A phenylalanine on a strand, lying beside the face of a helix, marked the binding site on the NTF2-related export protein of Spirodela intermedia. Every complex described here was a model, and every binding outcome a prediction drawn from it.

Target sequence: MDVAAAEERRWEAVAMAFVEHYYHLLDTSSPSLAGLYDSTSLLSFEGQPEFGAEAIARRLAAAPPFDRYRHRVSTVDCQPSPPTGGILVFVSGSLELPGEEHRSASPIAINGGLSSLSLQMFQLVPTPQGGFVVQNDIFRRLYT

Starting minibinder, 75 residues: MREIEIEKFSEDPKGGAFRPQFVVVEIDSEEEAEEVIEELREKLEKEGRKYRLSYFFRVDKNGNLYLFVSIFPEN

Backbone model:
């Protein structure tokens, strides 16, 4: 019981640190995102697959909303993903244009430069070197 | 309570990995959190490396309050 609770806190600590790091890089140095993936990684970007760190980084750097928008994280949920020792991380938030995040933070349709809801799921997998890599990544915007 | 334990992962492998550093500690109040964060800053400054800290709180199902601090090296 106490051991399980302590491990749950560790999973959450890793997940929250990852989310902070990921969106910081996405907003400030998106080419550096390639370092979070490896050759086995798969991104589904609104239904379009990208495989491997280079293709994934190119897609994230080239995607229109990410070149102009800032992510605002709203919620983070995480759970263990045995048996690999992985961590499943689910993030909800919004994509906002700089200077428009003050419009009550409502989920507004993105056509015309307004903010929209975003959802992202990461599967973090430990590496033999003691860190984590993003093995699976699913990103989707909500248009409602 | 006597010492802040930084959890971290092995350094210096090549390529592509996220290596979090963090502190998770049970606290009695937000005032204690400020003390822990300040002690952590002093510890990191003594190591001579620059860091950015990010923190948040959680309450478990038994009502225990926890401080989580993420530690990011500055470039």
């Amino acid at each position: 019981m106490d051991v399980a609770a302590a491990e749950e806190r560790r999973w959450e600590a890793v997940a929250m640190a990852f989310v902070e790091h990921y969106y910081h890089l996405l907003d400030t140095s998106s080419p550096s995102l390639a370092g979070l993936y490896d050759s086995t990684s798969l991104l589904s970007f609104e239904g379009q697959p990208e495989f491997g760190a280079e293709a994934i980084a190119r897609r994230l750097a080239a995607a229109p909303p990410f070149d102009r928008y800032r992510h605002r994280v709203s919620t983070v949920d995480c759970q263990p993903s045995p048996p690999t020792g992985g961590i499943l991380v689910f993030v909800s938030g919004s994509l906002e244009l700089p200077g428009e995040e003050h419009r009550s933070a409502s989920p507004i349709a993105i056509n015309g430069g307004l903010s929209s809801l975003s959802l992202q799921m990461f599967q973090l997998v430990p590496t033999p070197q003691g860190g984590f890599v993003v093995q699976n990544d699913i990103f989707r915007r909500l248009y409602t | 309570m006597r010492e802040i334990e930084i959890e971290k992962f092995s350094e210096d492998p090549k390529g592509g990995a996220f290596r979090p550093q963090f502190v998770v500690v049970e606290i009695d109040s937000e005032e204690e959190a400020e003390e822990v964060i300040e002690e952590l800053r002093e510890k990191l400054e003594k190591e001579g490396r620059k860091y950015r800290l990010s923190y948040f709180f959680r309450v478990d199902k038994n009502g225990n309050l926890y401080l989580f601090v993420s530690i990011f090296p500055e470039n």

At the start, a binder loop lay against that residue, target Phe132, while three binder strands covered the target helix from Arg9 to His21. Mutations always refer to the binder.

Candidate 1 applied A17M+F56P+Y66N to the starting design. Binder Ala17 had touched target Phe132, Phe56 had rested on target Met16, and Tyr66 had both packed against and hydrogen-bonded to target Arg9. The set was predicted to destabilize the complex severely. Met17 moved to target Val133, Pro56 met target Glu20, and Asn66 kept only the hydrogen bond, while binder Arg58 lost target Glu12. Proline may have distorted the strand, though its effect was not isolated.

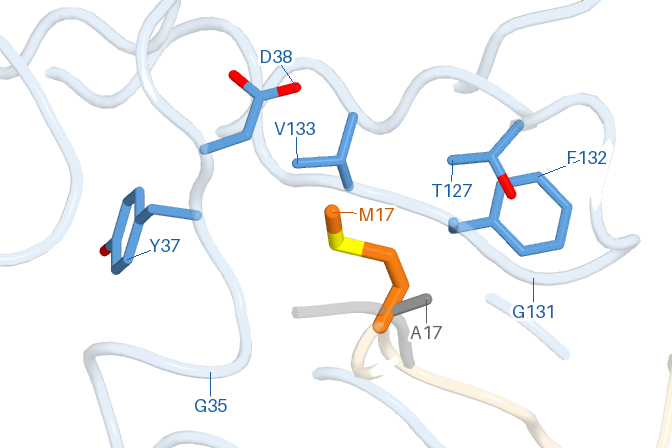
A17M near target Gly35, Phe132 and Val133, with the old side chain gray, the new one orange and target residues blue. These views use one predicted model apiece and draw its polar contacts as dashes; a bond that most other predictions lack is treated as absent in the text.

Candidate 2 carried E7D+P13A+F18L+R19Y. Binder Glu7 had formed a salt bridge with target Arg10, Pro13 had no steady partner, and Arg19 had grazed target Gln129 and Gly131. Binder Phe18 had nestled against target Ala17, Phe18 and His21, its backbone bonded to that of target Phe132. A large destabilization was predicted. The binder could not be placed reliably; shortening the acid and removing the Phe18 ring were both plausible causes.

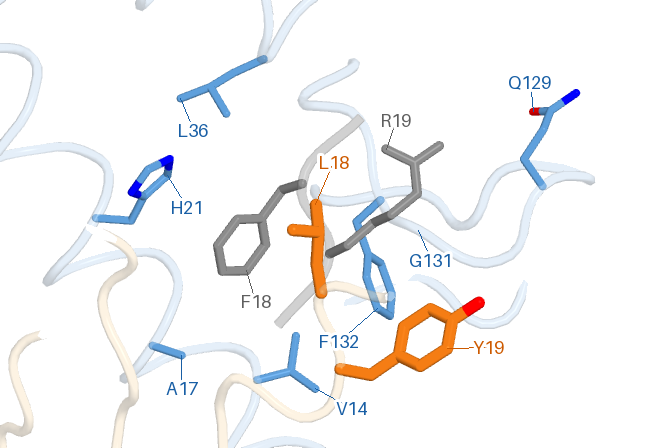
F18L and R19Y, laid onto the earlier pose, near target Ala17, His21, Gln129 and Phe132.

Candidate 3 combined E7D+F9H+P13L+F72Y. Besides revisiting binder Glu7 and Pro13, it changed Phe9, which had covered target Val14 and Phe132, and Phe72, which had spanned target Ala17, Glu20 and His21. These mutations were predicted to destabilize the complex greatly. No dependable pose emerged, although histidine may have been too polar for its hydrophobic partners.

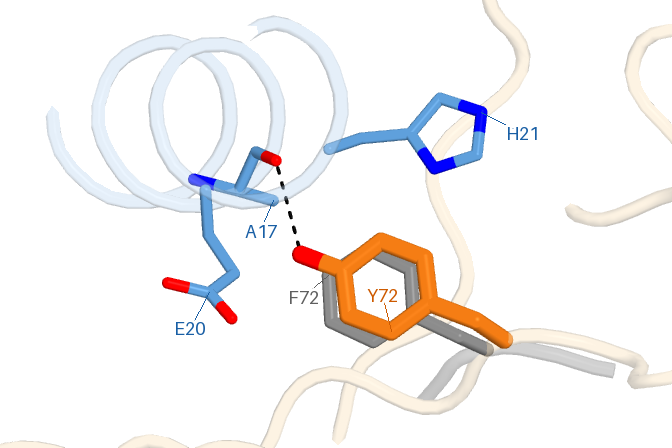
F72Y beside target Ala17, Glu20 and His21.

In candidate 4, E7L+F56V+F72L replaced the binder's partners for target Arg10, Met16 and the patch around His21. The complex was predicted to be far less stable, and its geometry was uncertain. Losing a charge pair and two broad rings together probably cost too much contact.

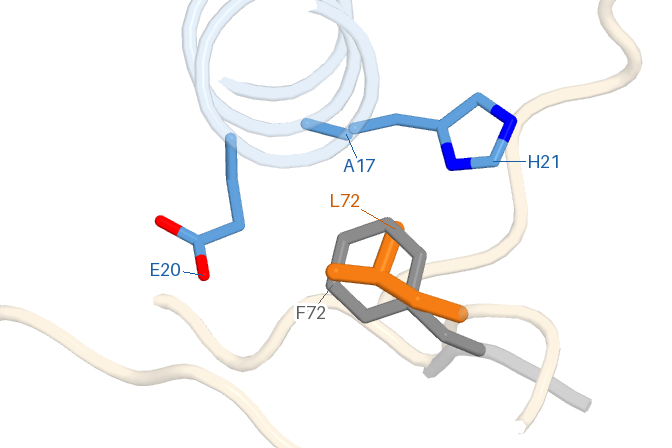
F72L with target Ala17, Glu20 and His21.

Candidate 5, F22L+F56L+S70Y, altered each contacting strand. Binder Phe22 had sat on target Ala13 and Val14, Phe56 on target Met16, and Ser70 on target Ala17. The prediction was again a strong destabilization, with no trustworthy placement. The leucines may have left gaps, or the tyrosine may have crowded the helix.

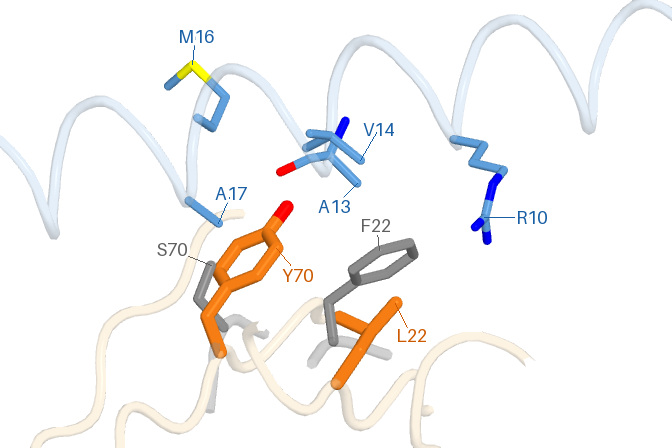
S70Y and F22L facing target Ala13, Val14, Met16 and Ala17.

Candidate 6 introduced S10A+G16M+F56W. Binder Ser10 had hydrogen-bonded to the backbone of target Gln129, Gly16 had skimmed target Gly35 through Tyr37, and Phe56 had contacted target Met16. The combination was predicted to destabilize the complex, so the start remained the best design so far. Trp56 reached target Ala13 as well as Met16, but Ala10 lost the hydrogen bond and binder Pro20 left target Phe132. A disturbed loop may have outweighed the larger ring's reach.

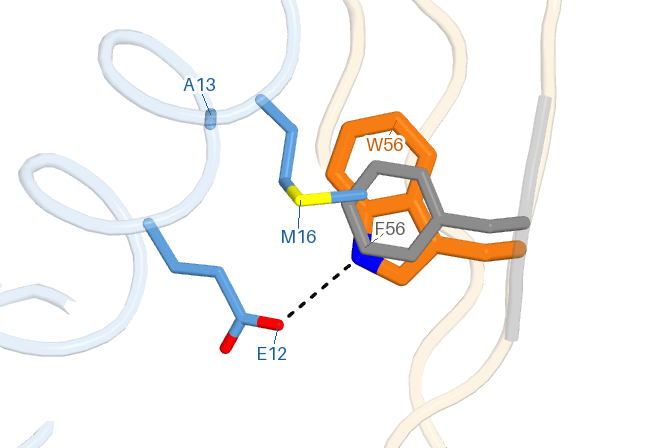
F56W near target Glu12, Ala13 and Met16.

Candidate 7 made the single mutation S70L on the third strand, where serine had touched target Ala17. It was predicted to stabilize the complex and became the best design so far. Leu70 kept that contact and added target Met16. A larger, nonpolar side chain probably suited this hydrophobic stretch better than a small hydroxyl group.

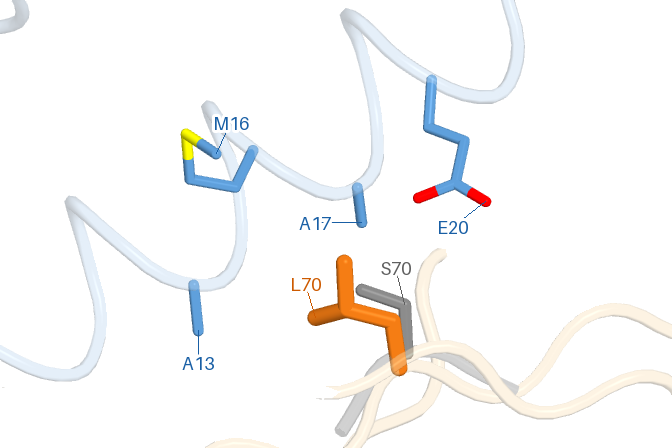
S70L opposite target Ala13, Met16, Ala17 and Glu20.

With Leu70 carried forward, candidate 8 added F68Y at a ring that had lain against target Arg9 and Ala13. Predicted stability was essentially unchanged, and the mutation was set aside. Tyr68 kept both partners and hydrogen-bonded to target Glu12, a bond that perhaps only repaid the cost of taking polar groups out of water.

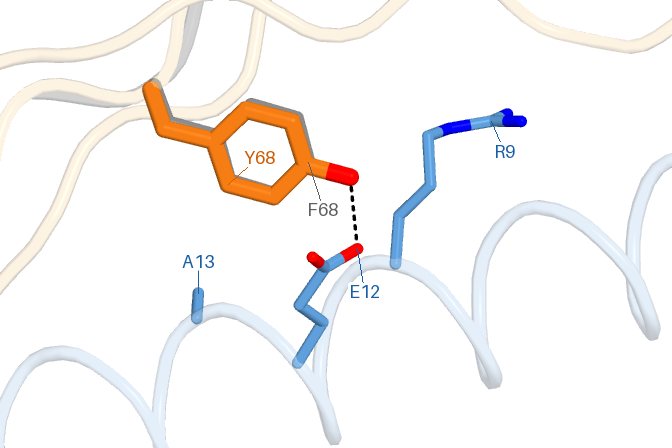
F68Y beside target Arg9, Glu12 and Ala13.

Candidate 9 replaced the same ring over target Arg9 and Ala13 through F68Q. This was predicted to destabilize the complex. Gln68 touched target Ala13 and Met16 but not Arg9, and binder Phe72 slipped off target His21. New salt bridges from binder Glu26 and Asp60 to target Arg9 did not make up the difference, suggesting that position 68 benefited from a flat aromatic surface.

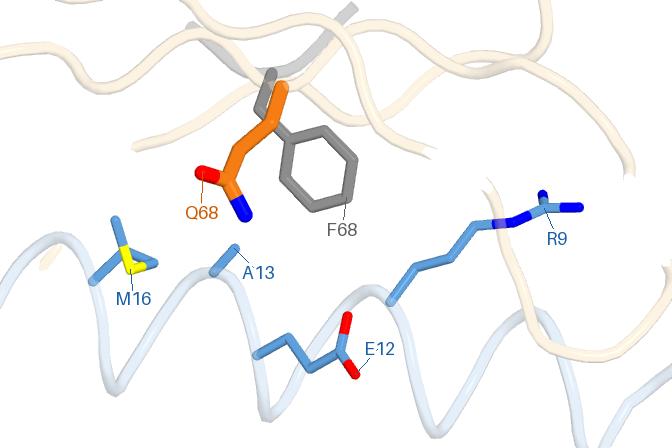
F68Q among target Arg9, Glu12, Ala13 and Met16.

Candidate 10 was F9Y+F22P+R52Q. Binder Phe9 had contacted target Val14 and Phe132, Phe22 had covered target Arg10, Ala13 and Val14, and Arg52 had paired with target Glu20. Predicted stability fell sharply, and the model gave no reliable arrangement. Proline, lacking the backbone hydrogen used in strand pairing, was a likely contributor, as was the lost charge.

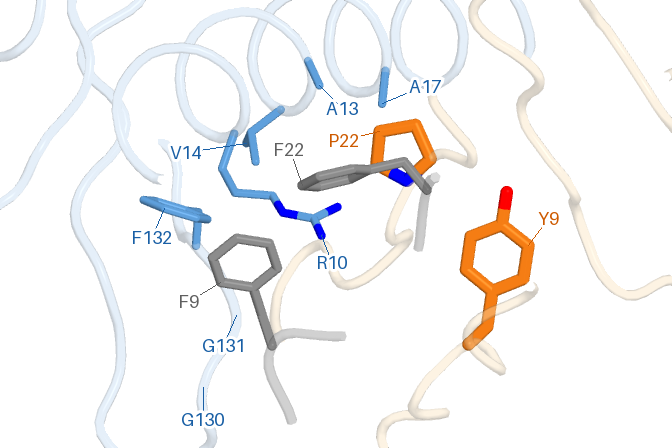
F22P and F9Y near target Arg10, Ala13, Val14 and Phe132.

Candidate 11 grouped F9Y+F18N+R58T. Both binder phenylalanines had bridged the target helix and Phe132, while binder Arg58 had formed a salt bridge with target Glu12. The trio was predicted to destabilize the complex heavily. Contacts could not be assigned, but a small polar asparagine seemed a poor substitute for a packed ring, and threonine could not preserve the charge pair.

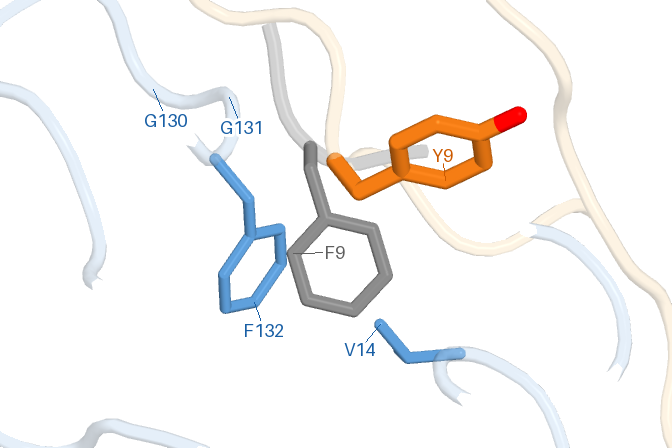
F9Y, superimposed on the earlier pose, near target Val14, Gly131 and Phe132.

Candidate 12 brought in A17G+R19H+V24I. Binder Ala17 had leaned on target Phe132 and Val133, Arg19 had brushed target Gly131, and Val24 had reached target Arg9. The set was predicted to stabilize the complex, and all three joined Leu70 in the best design so far. Gly17 made a backbone hydrogen bond with target Gly35, His19 settled against target Gly131, and Ile24 spread over target Arg9, Arg10 and Ala13. A closer-fitting loop and fuller strand packing may both have helped, but their shares could not be separated.

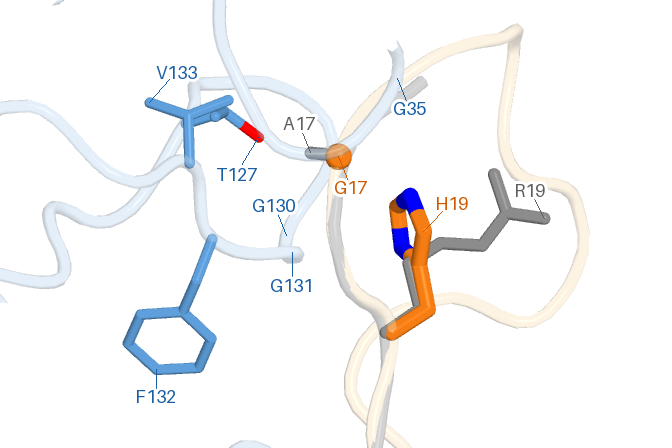
A17G and R19H near target Gly35, Gly131, Phe132 and Val133.

Candidate 13 took F9Y alone. Binder Phe9 had by then a backbone hydrogen bond to target Gly131 alongside its contacts with target Val14 and Phe132. The mutation was predicted neither to stabilize nor to destabilize the complex appreciably, and was not kept. Tyr9 retained the packing without the bond, and binder Phe22 picked up target Arg10. This tolerance suggested that the accompanying mutations drove the losses in candidates 10 and 11.

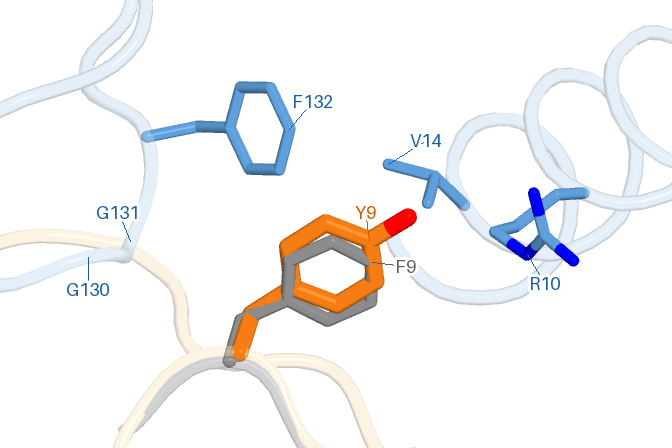
F9Y with target Arg10, Val14, Gly131 and Phe132.

Candidate 14 combined F9Y+S10G+E31S+F68Y. Binder Phe9 had the contacts just described, Ser10 had bonded to target Gln129, helical Glu31 had no steady target partner, and Phe68 had covered target Arg9 and Ala13. Together they were predicted to stabilize the complex, and all four were carried forward. Both tyrosines preserved the ring packing, Gly10 only grazed target Gln129 and Gly130, and Ser31 stayed out of steady contact. These contacts did not explain the gain.

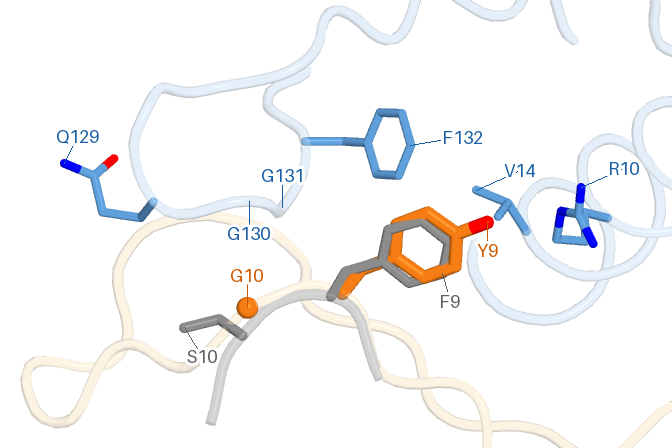
F9Y and S10G near target Val14, Gln129, Gly130 and Phe132.

Candidate 15 made I24A, where isoleucine had stretched across target Arg9, Arg10 and Ala13. The mutation was predicted to destabilize the complex. Ala24 held no steady contact, binder Phe22 lost target Val14, and binder Tyr66 lost its hydrogen bond to target Arg9. Bulk here apparently supported neighboring contacts as well as its own.

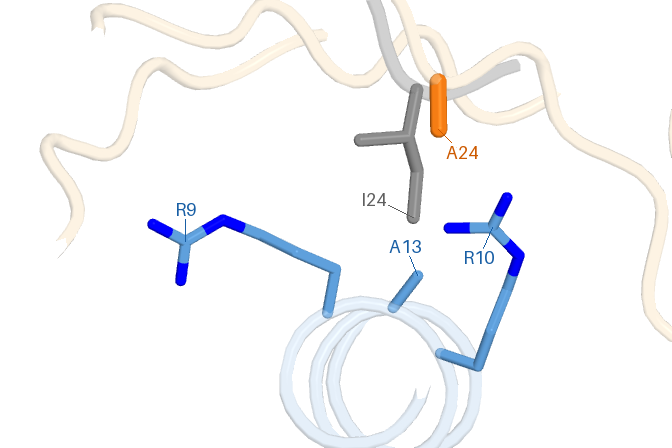
I24A facing target Arg9, Arg10 and Ala13.

Candidate 16 made E11D, at a loop residue that had only brushed target Gln129. Predicted stability held about level, and Glu11 stayed. Asp11 made the same marginal contact, so side-chain length probably mattered little there.

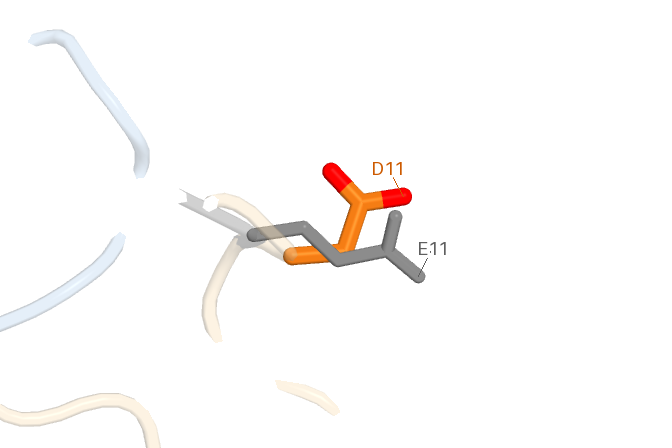
E11D in the binder, with no target residue close enough to be drawn.

The best design overall was candidate 14, carrying F9Y+S10G+A17G+R19H+V24I+E31S+F68Y+S70L relative to the start. Its complex was predicted to be far more stable than the original, with a confidently modeled interface.

Final sequence: MREIEIEKYGEDPKGGGFHPQFVIVEIDSESEAEEVIEELREKLEKEGRKYRLSYFFRVDKNGNLYLYVLIFPEN

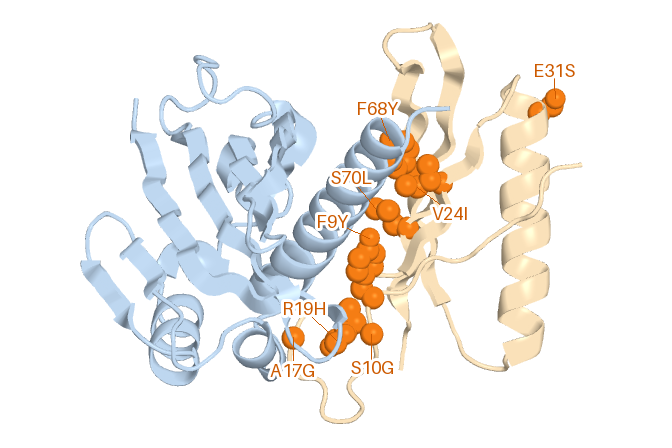
The final complex, with the target pale blue, the binder pale orange and side chains that differ from the start as orange spheres.

The predictions favored a broad nonpolar cover over target Ala13, Val14, Met16 and Ala17, supplied by binder Phe22, Ile24, Phe56, Tyr68, Leu70 and Phe72. Single mutations gave the clearest preferences: leucine over serine at 70, isoleucine over alanine at 24, and phenylalanine or tyrosine over glutamine at 68. Around target Phe132, the favored binder loop had either of those rings at 9, kept Phe18 and Pro20, and made backbone hydrogen bonds from Gly17 and Phe18. At the rim, binder Glu7, Arg52 and Arg58 paired with target Arg10, Glu20 and Glu12, respectively, and binder Tyr66 bonded to target Arg9, although none of these was changed alone.

The predictions disfavored combinations that put proline in a contacting strand, shrank interface rings or removed salt bridges. They gave no clear reward for merely adding a hydrogen bond at binder position 68, which suggested that close packing along the target helix counted for more.